# A minibinder for the viral A-type inclusion protein of Phaeodactylibacter sp.

Target, the viral A-type inclusion protein (possibly one domain of it): MQTRMLTLSLALMLLAAACSNGGQSSQAEEEKFTTEQQTAQQAAFQKMMAVHDVAMEKIIEMNRLARSLKPYLDSLDDKRQLEEVNLAITRLETADEAMMQWMANSPKLGKLRDTLQHEQIIALLENEEKNIDKIGEEMTSSLENGKAVLANIQEPQKEN

Starting binder: MAEFLEALAKGELTAEDARAMFPLFQRVLLEEEDVTGAMERFANAYARELERRKGRLKPELRELLEDILENMRRIVKAHKEQEERERGR

In silico complex, binder last:
Amino acid sequence: MQTRMLTLSLALMLLAAACSNGGQSSQAEEEKFTTEQQTAQQAAFQKMMAVHDVAMEKIIEMNRLARSLKPYLDSLDDKRQLEEVNLAITRLETADEAMMQWMANSPKLGKLRDTLQHEQIIALLENEEKNIDKIGEEMTSSLENGKAVLANIQEPQKEN
Amino acid sequence: MAEFLEALAKGELTAEDARAMFPLFQRVLLEEEDVTGAMERFANAYARELERRKGRLKPELRELLEDILENMRRIVKAHKEQEERERGR
Repeated sequence: MQTRMLTLSLALMLLAAACSNGGQSSQAEEEKFTTEQQTAQQAAFQKMMAVHDVAMEKIIEMNRLARSLKPYLDSLDDKRQLEEVNLAITRLETADEAMMQWMANSPKLGKLRDTLQHEQIIALLENEEKNIDKIGEEMTSSLENGKAVLANIQEPQKEN
Repeated sequence: MAEFLEALAKGELTAEDARAMFPLFQRVLLEEEDVTGAMERFANAYARELERRKGRLKPELRELLEDILENMRRIVKAHKEQEERERGR
């Protein structure tokens, strides 16, 4: 949500005025959007959620990896190894928290349909897809890094 | 959901199936009108059904299912905290 919302708000007001033209009905069953618009909104939402679903498959493994790394904070003596472990844990937990916050703050399609115009819904969903994709990339990267750190700790001296 | 956990307890579904289903449960709940309430009710029901079956679950599968529950609880907490911020103070 730290985008140029003021500019978007002005555009939203203009679109809302267009939405209120002479076809306005007070009926609860009136469609705000055409069938084509509803389909596009649903498709954009599903595309965003497909990225989320793929990323969320990693969350349990990330939590377990962080848990596996934490005891080494108490048992390692080498300052460099301690820093690597602490960073690995921090990256895993930060990415995990970013996903939690994205879900808590992310668009709920019903609410978007209540408050925004079609083009604004599509733009917001496409932007949030990019945001969740970046979070998913850091989840993957932090997981790969944490696995490498753990492997190095467990077998640091068996050869060069 | 009781049926899903029962199938896991019977060995008809695997740990891989549980991992795959978790995000799908979350996706469905995110479409609810009261997302936070729906997620909390789902997590509570999941916890009850898991507790009823914990003795029949292989240790590794039980641990996975408990990790999934913990994640559900964290998601609920995050949603509650966001709703508190949105209500303002």

All structures here are computer models, and effects on binding are predicted from them rather than measured.

## Along the binder's second and fourth helices

The first variant puts phenylalanine in place of the binder's Leu24 and leucine in place of both Asp67 and Ile68, and is predicted to impair binding. In helix 4, Leu67 lies against target Arg64 and Arg67 but cannot form aspartate's salt bridges to them. Leu68 keeps the contact with target Ile60, Phe24 reaches target Ala11, and the binder shifts. No single cause stands out, and the starting design remains the running best.

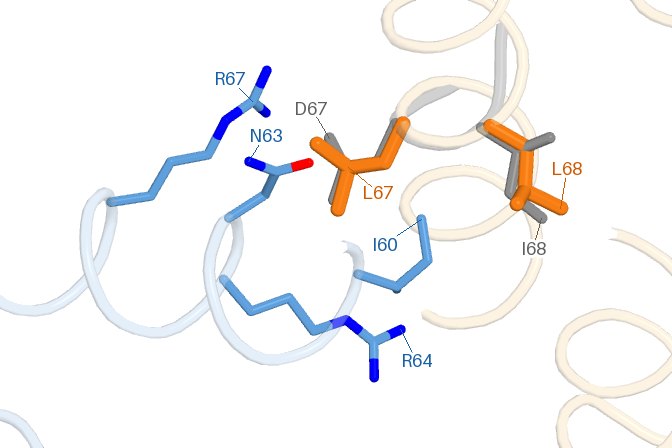
Leucines at binder positions 67 and 68 near target Ile60, Arg64 and Arg67, with the old binder overlaid on the new pose (old side chains gray, new orange, target blue). Here and below, any dashes link polar atoms that lie close in one sampled model; the text counts only contacts that most of the models share.

Glutamate in place of Ala20, tyrosine in place of both Met21 and Glu70, and glutamine in place of Glu32 are predicted to improve binding greatly. Tyr21, in helix 2, meets target Leu8, where methionine had no lasting partner. Tyr70 only grazes target Asn63, Gln32 brushes target Cys19 and Lys108, and Glu20 has no stable contact. The binder moves and loses some packing, so the contacts hardly explain the gain. All four substitutions enter the running best.

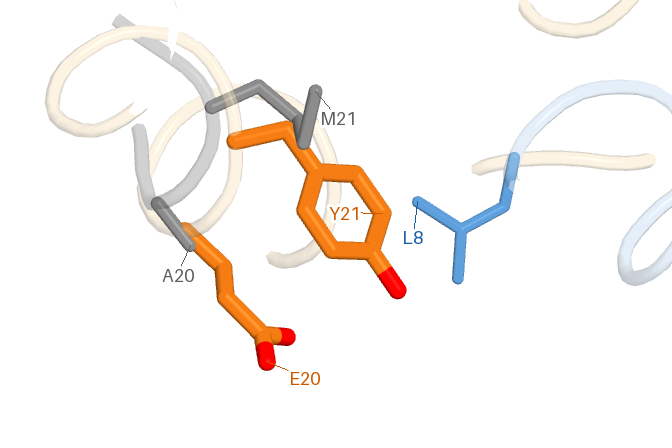
Tyrosine in place of Met21 and glutamate in place of Ala20, with target Leu8 and the old binder overlaid on the new pose.

With leucine in place of Glu3, histidine in place of Arg27 and tryptophan in place of Tyr70, the next variant is predicted to be damaging and is dropped. Arg27, in helix 2, hydrogen-bonds to target Gln46, lies against Met49 and forms a salt bridge with Asp53. The shorter, mostly neutral histidine keeps Met49 and hydrogen-bonds to Asp53, but loses Gln46 and the charge pair. That may outweigh Trp70's closer contact with target Asn63.

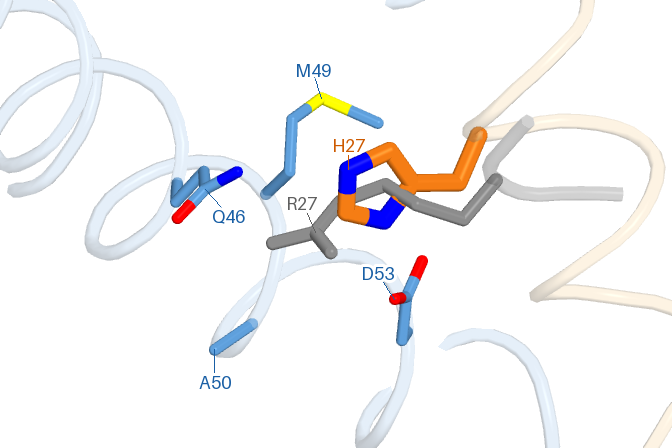
Histidine in place of Arg27, beside target Gln46, Met49 and Asp53.

## Helix 2 and its flanking loops

Glutamate in place of Leu13, valine in place of Gln26 and leucine in place of Val28 are predicted to be advantageous, and join the running best. Val26 settles against target Met56, which glutamine only skimmed, and binder Leu30 regains target Met49. This nonpolar packing may account for the gain. Loop position 13 gives up target Arg4, while position 28 still has no consistent partner.

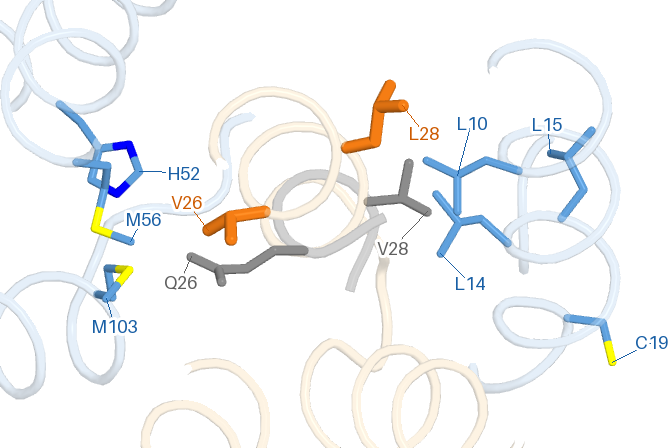
Valine in place of Gln26 and leucine in place of Val28, with target residues including His52, Met56 and Met103.

A variant with aspartate in place of Glu31, valine in place of Ile68 and phenylalanine in place of Arg85 is predicted to impair binding severely, and is discarded. The first two substitutions each remove a carbon, weakening contact with target Phe45 and Ile60 respectively. Phe85 cannot make arginine's hydrogen bond to target Gln101. The pose shifts, plausibly because separate supports loosen together.

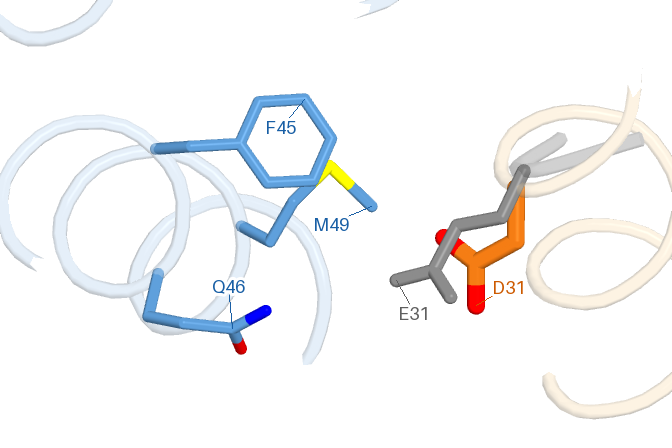
Aspartate in place of Glu31, near target Phe45, Gln46 and Met49.

Leucine in place of both Met1 and Glu33, with asparagine in place of Glu20, is predicted to be damaging, so the running best stands. Positions 1 and 20 lack stable target contacts before and after. Loop position 33 loses a faint contact with target Lys108, and binder Leu30 leaves target Met49. These small changes offer only a weak explanation.

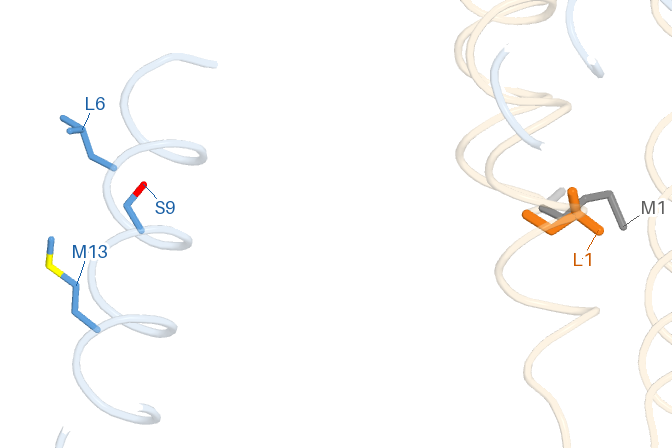
Leucine in place of Met1, with target Leu6, Ser9 and Met13.

## Charged and polar contacts across the interface

Next come isoleucine in place of Val26, lysine in place of Tyr70 and proline in place of Arg74, together predicted to be highly damaging. No reliable bound arrangement emerges, and the variant is dropped. Arg74, in helix 4, pairs with target Asp96 and Glu97 while resting on Met100. Proline offers neither the charge nor the reach and disrupts helices, making it the likeliest culprit.

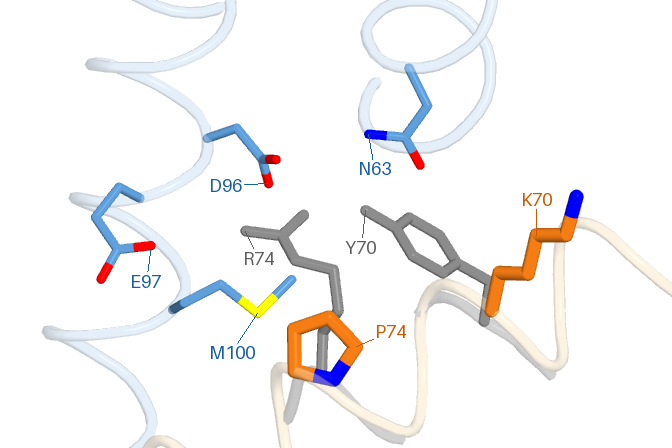
Proline in place of Arg74 and lysine in place of Tyr70, overlaid on the earlier pose near target Asn63, Asp96, Glu97 and Met100.

Tyrosine in place of Phe4, glutamine in place of Glu13, lysine in place of Leu29 and alanine in place of Leu64 are predicted to impair binding, and none is kept. Tyr4 gains contact with target Leu10, and Gln13 hydrogen-bonds to target Thr7. However, the small Ala64 no longer reaches target Ile60, and binder Leu30 and Asn71 lose target Met49 and Ile59 respectively. The new contacts apparently do not repay the lost packing.

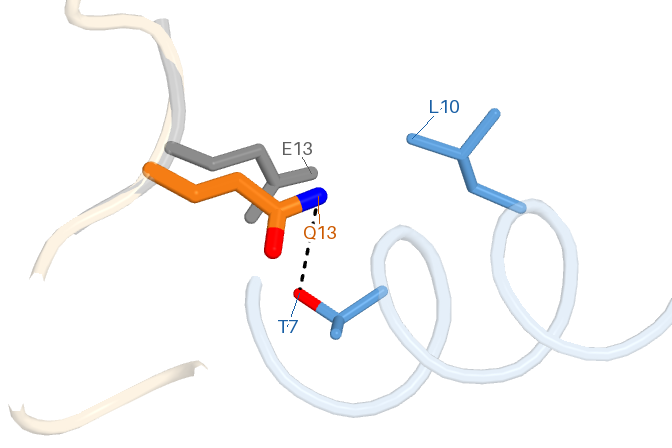
Glutamine in place of Glu13 near target Thr7 and Leu10, with the old binder overlaid on the new pose.

Binding is predicted to be impaired by tryptophan in place of Phe4, serine in place of Phe25, glutamine in place of Arg27 and leucine in place of Glu63. Neutral Gln27 still touches target Asp53 but loses the salt bridge, along with Gln46 and Met49. The other positions make little or no target contact, though removing the Phe25 ring could loosen the binder's own fold. The running best is unchanged.

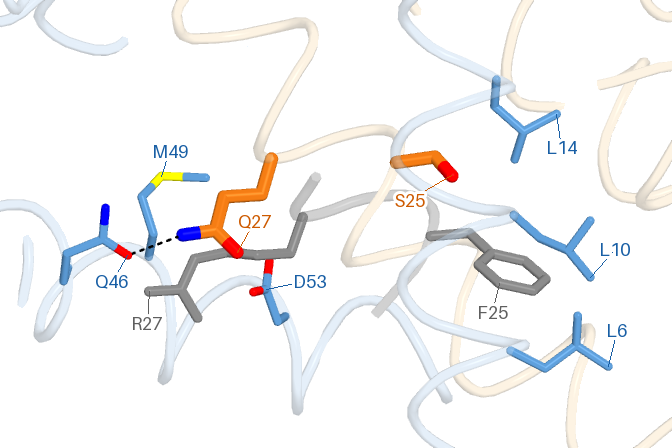
Glutamine in place of Arg27 and serine in place of Phe25, with target residues including Gln46, Met49 and Asp53.

Aspartate in place of Glu3, histidine in place of Arg41 and tryptophan in place of Arg74 are predicted to impair binding drastically, and are rejected. Again the model finds no dependable pose. Positions 3 and 41 had no lasting target contacts, which points toward Arg74. Tryptophan fits a helix far better than proline, so the shared problem is probably the loss of positive charge beside target Asp96 and Glu97.

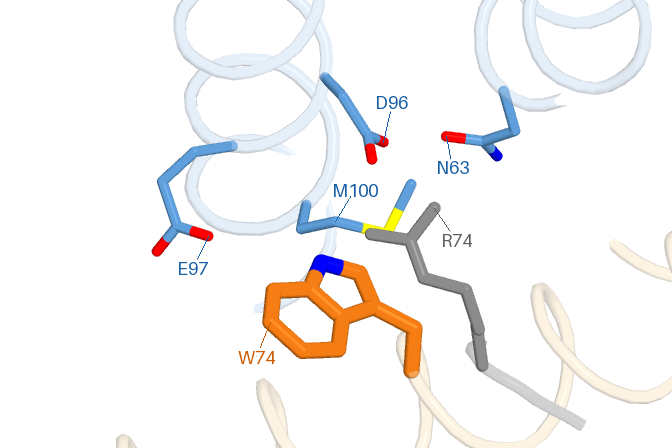
Tryptophan in place of Arg74, near target Asp96, Glu97 and Met100.

The variant with valine in place of Tyr21, glutamine in place of Glu33 and leucine in place of Ala38 is predicted to be tolerated, without displacing the running best. Tyr21 has no stable partner by this stage, nor does valine. Gln33 lies against target Lys108, and Leu38, in helix 3, reaches target Leu15. The binder shifts and loses some helix 2 packing, perhaps cancelling these gains.

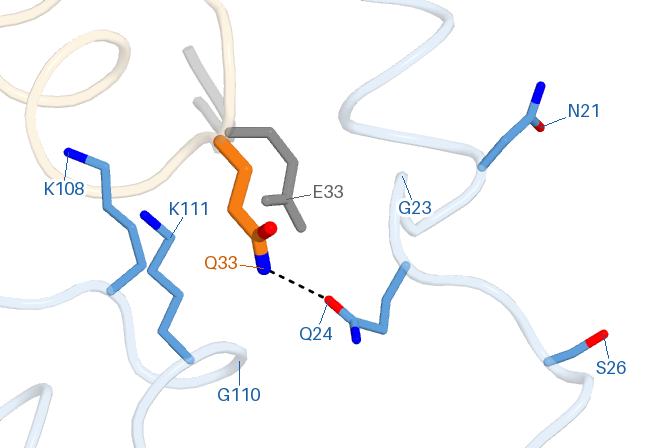
Glutamine in place of Glu33, with target residues including Lys108 and Lys111.

Isoleucine in place of Asp17, tryptophan in place of Leu28 and leucine in place of Asn71 are predicted to be damaging, and are set aside. Only position 71, in helix 4, holds the target directly. Leucine packs against target Ile59 and Ile60 but lacks the amide that hydrogen-bonds to Asn63. The pose also shifts, separating binder Phe22 from target Met56 and Ile60. Either loss could matter.

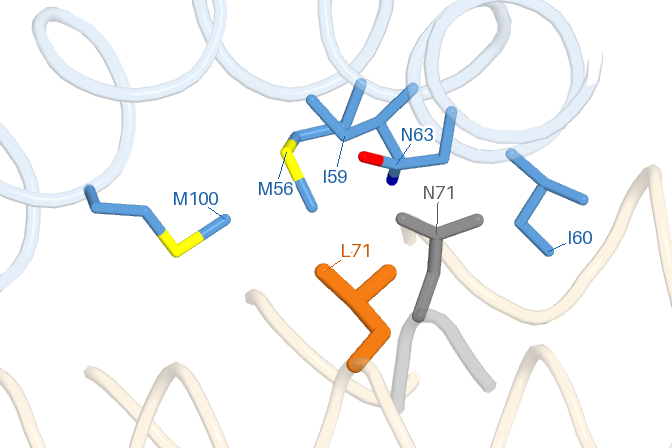
Leucine in place of Asn71, near target Ile59, Ile60 and Asn63.

## Around the target's methionines

Glutamine in place of both Pro23 and Val26, with glutamate in place of Ala38, is predicted to improve binding and gives a new running best. Gln23 trades proline's contacts with target Met56 and Glu57 for Asp53, and may regularize helix 2. In the shifted pose, the restored Gln26 hydrogen-bonds to target His52 and packs against His52, Met56 and Met103. Glu38 has no stable partner. Since glutamine only skimmed these residues earlier, its value probably depends on how the helix sits.

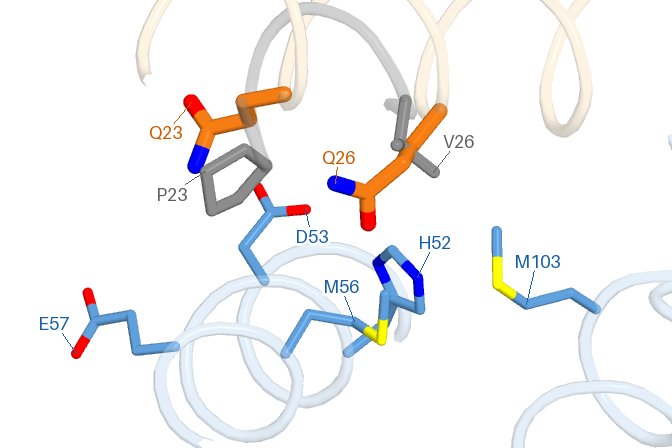
Glutamine in place of Val26 and Pro23, near target His52, Asp53, Met56 and Met103.

Threonine in place of both Glu63 and Ala78, with glutamine in place of Tyr70, is predicted to leave binding about the same and is not adopted. Position 63 still only brushes target Arg64. Gln70 loses tyrosine's packing on target Asn63, and Thr78 touches target Met100 more lightly than alanine does. Neither contact appears essential.

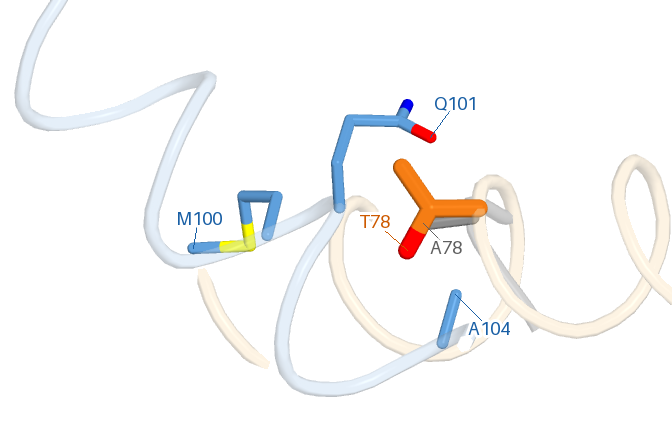
Threonine in place of Ala78, near target Met100, Gln101 and Ala104.

Tyrosine in place of Arg27, threonine in place of Leu30 and lysine in place of Glu33 are predicted to impair binding, leaving the running best intact. Tyr27 keeps target Gln46 and Met49 and adds Phe45, but cannot form the salt bridge to Asp53. The smaller Thr30 retains target Met49 while losing His52 and Met103, and binder Gln26 loses its hydrogen bond as the pose moves. A new salt bridge from Lys33 to target Asp114 apparently does not compensate.

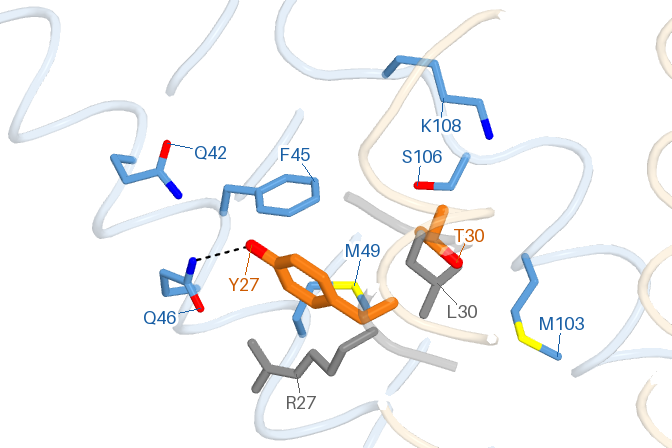
Threonine in place of Leu30 and tyrosine in place of Arg27, near target Phe45, Gln46, Met49 and Met103.

Histidine in place of Tyr21, glutamate in place of Gln32 and leucine in place of Asp67 are predicted to be tolerated, but are not carried forward. His21 loses tyrosine's contact with target Arg4, while the Glu32 backbone hydrogen-bonds to target Lys108. Leu67 again trades salt bridges for packing, and binder Glu63 now pairs with target Arg64. Asp67 therefore seems replaceable, at least in this setting.

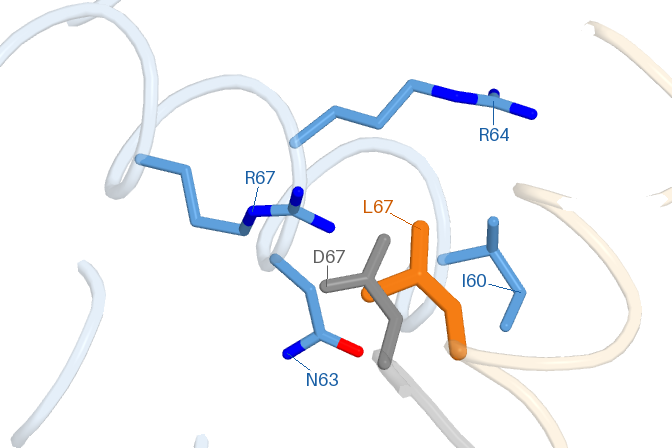
Leucine in place of Asp67, beside target Ile60, Arg64 and Arg67.

Tyrosine in place of Gln23, methionine in place of Leu30 and phenylalanine in place of His79 are predicted to have little net effect, and the running best stays. Tyr23 only grazes target Asp53 and Glu57. Met30 keeps target Met49 and Met103, exchanging His52 for Trp102. Phe79 loses histidine's hydrogen bond to the target Met103 backbone but still covers Met103 and Ala104. Preserved nonpolar packing may explain the tolerance.

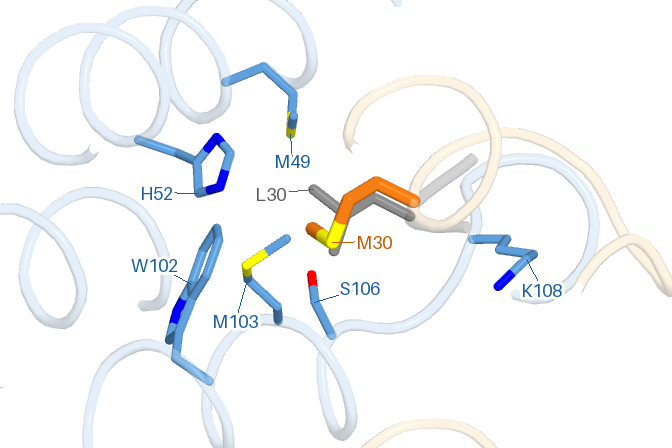
Methionine in place of Leu30, near target Met49, His52, Trp102 and Met103.

## The interface as a whole

The best design overall carries Glu13, Glu20, Tyr21, Gln23, Leu28, Gln32, Glu38 and Tyr70, with Gln26 restored. Its interface is modelled with confidence, and it is predicted to bind far better than the starting design.

Final binder: MAEFLEALAKGEETAEDAREYFQLFQRLLLEQEDVTGEMERFANAYARELERRKGRLKPELRELLEDILYNMRRIVKAHKEQEERERGR

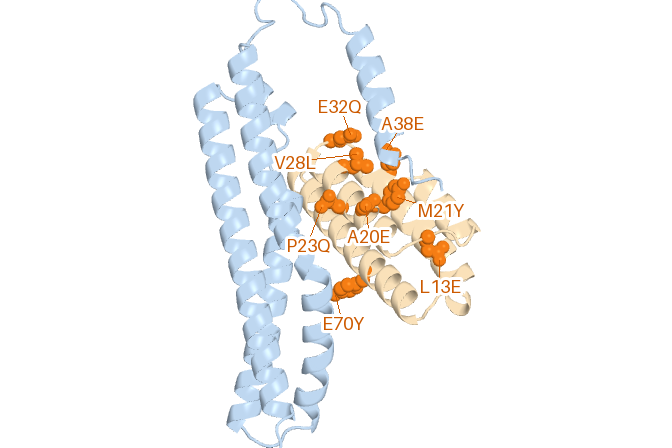
The final complex, with the target pale blue, the binder pale orange and side chains that differ from the start as orange spheres.

The predictions favor a binder whose second and fourth helices cover the target's methionines, anchored by two arginines. Binder Arg74 pairs with target Asp96 and Glu97, and Arg27 links target Gln46, Met49 and Asp53. Every variant replacing either fares worse, although none tests that substitution alone.

Between these anchors, the models favor leucine or methionine at binder position 30, against target Met49 and Met103, and Phe22 against target Met56. Binder Ile75 and a ring at 79 also cover target Met103. Amides suit places where packing meets a polar partner: binder Gln26 at target His52, given the right pose, and Asn71 at target Asn63. Positions 21, 67, 70 and 78 allow some latitude.

The predictions argue against removing either arginine's charge, placing proline at 74, or shortening the binder's side chains at 30, 31, 64 and 68. They also give little reason to trade established packing for scattered new contacts near the target's N-terminus.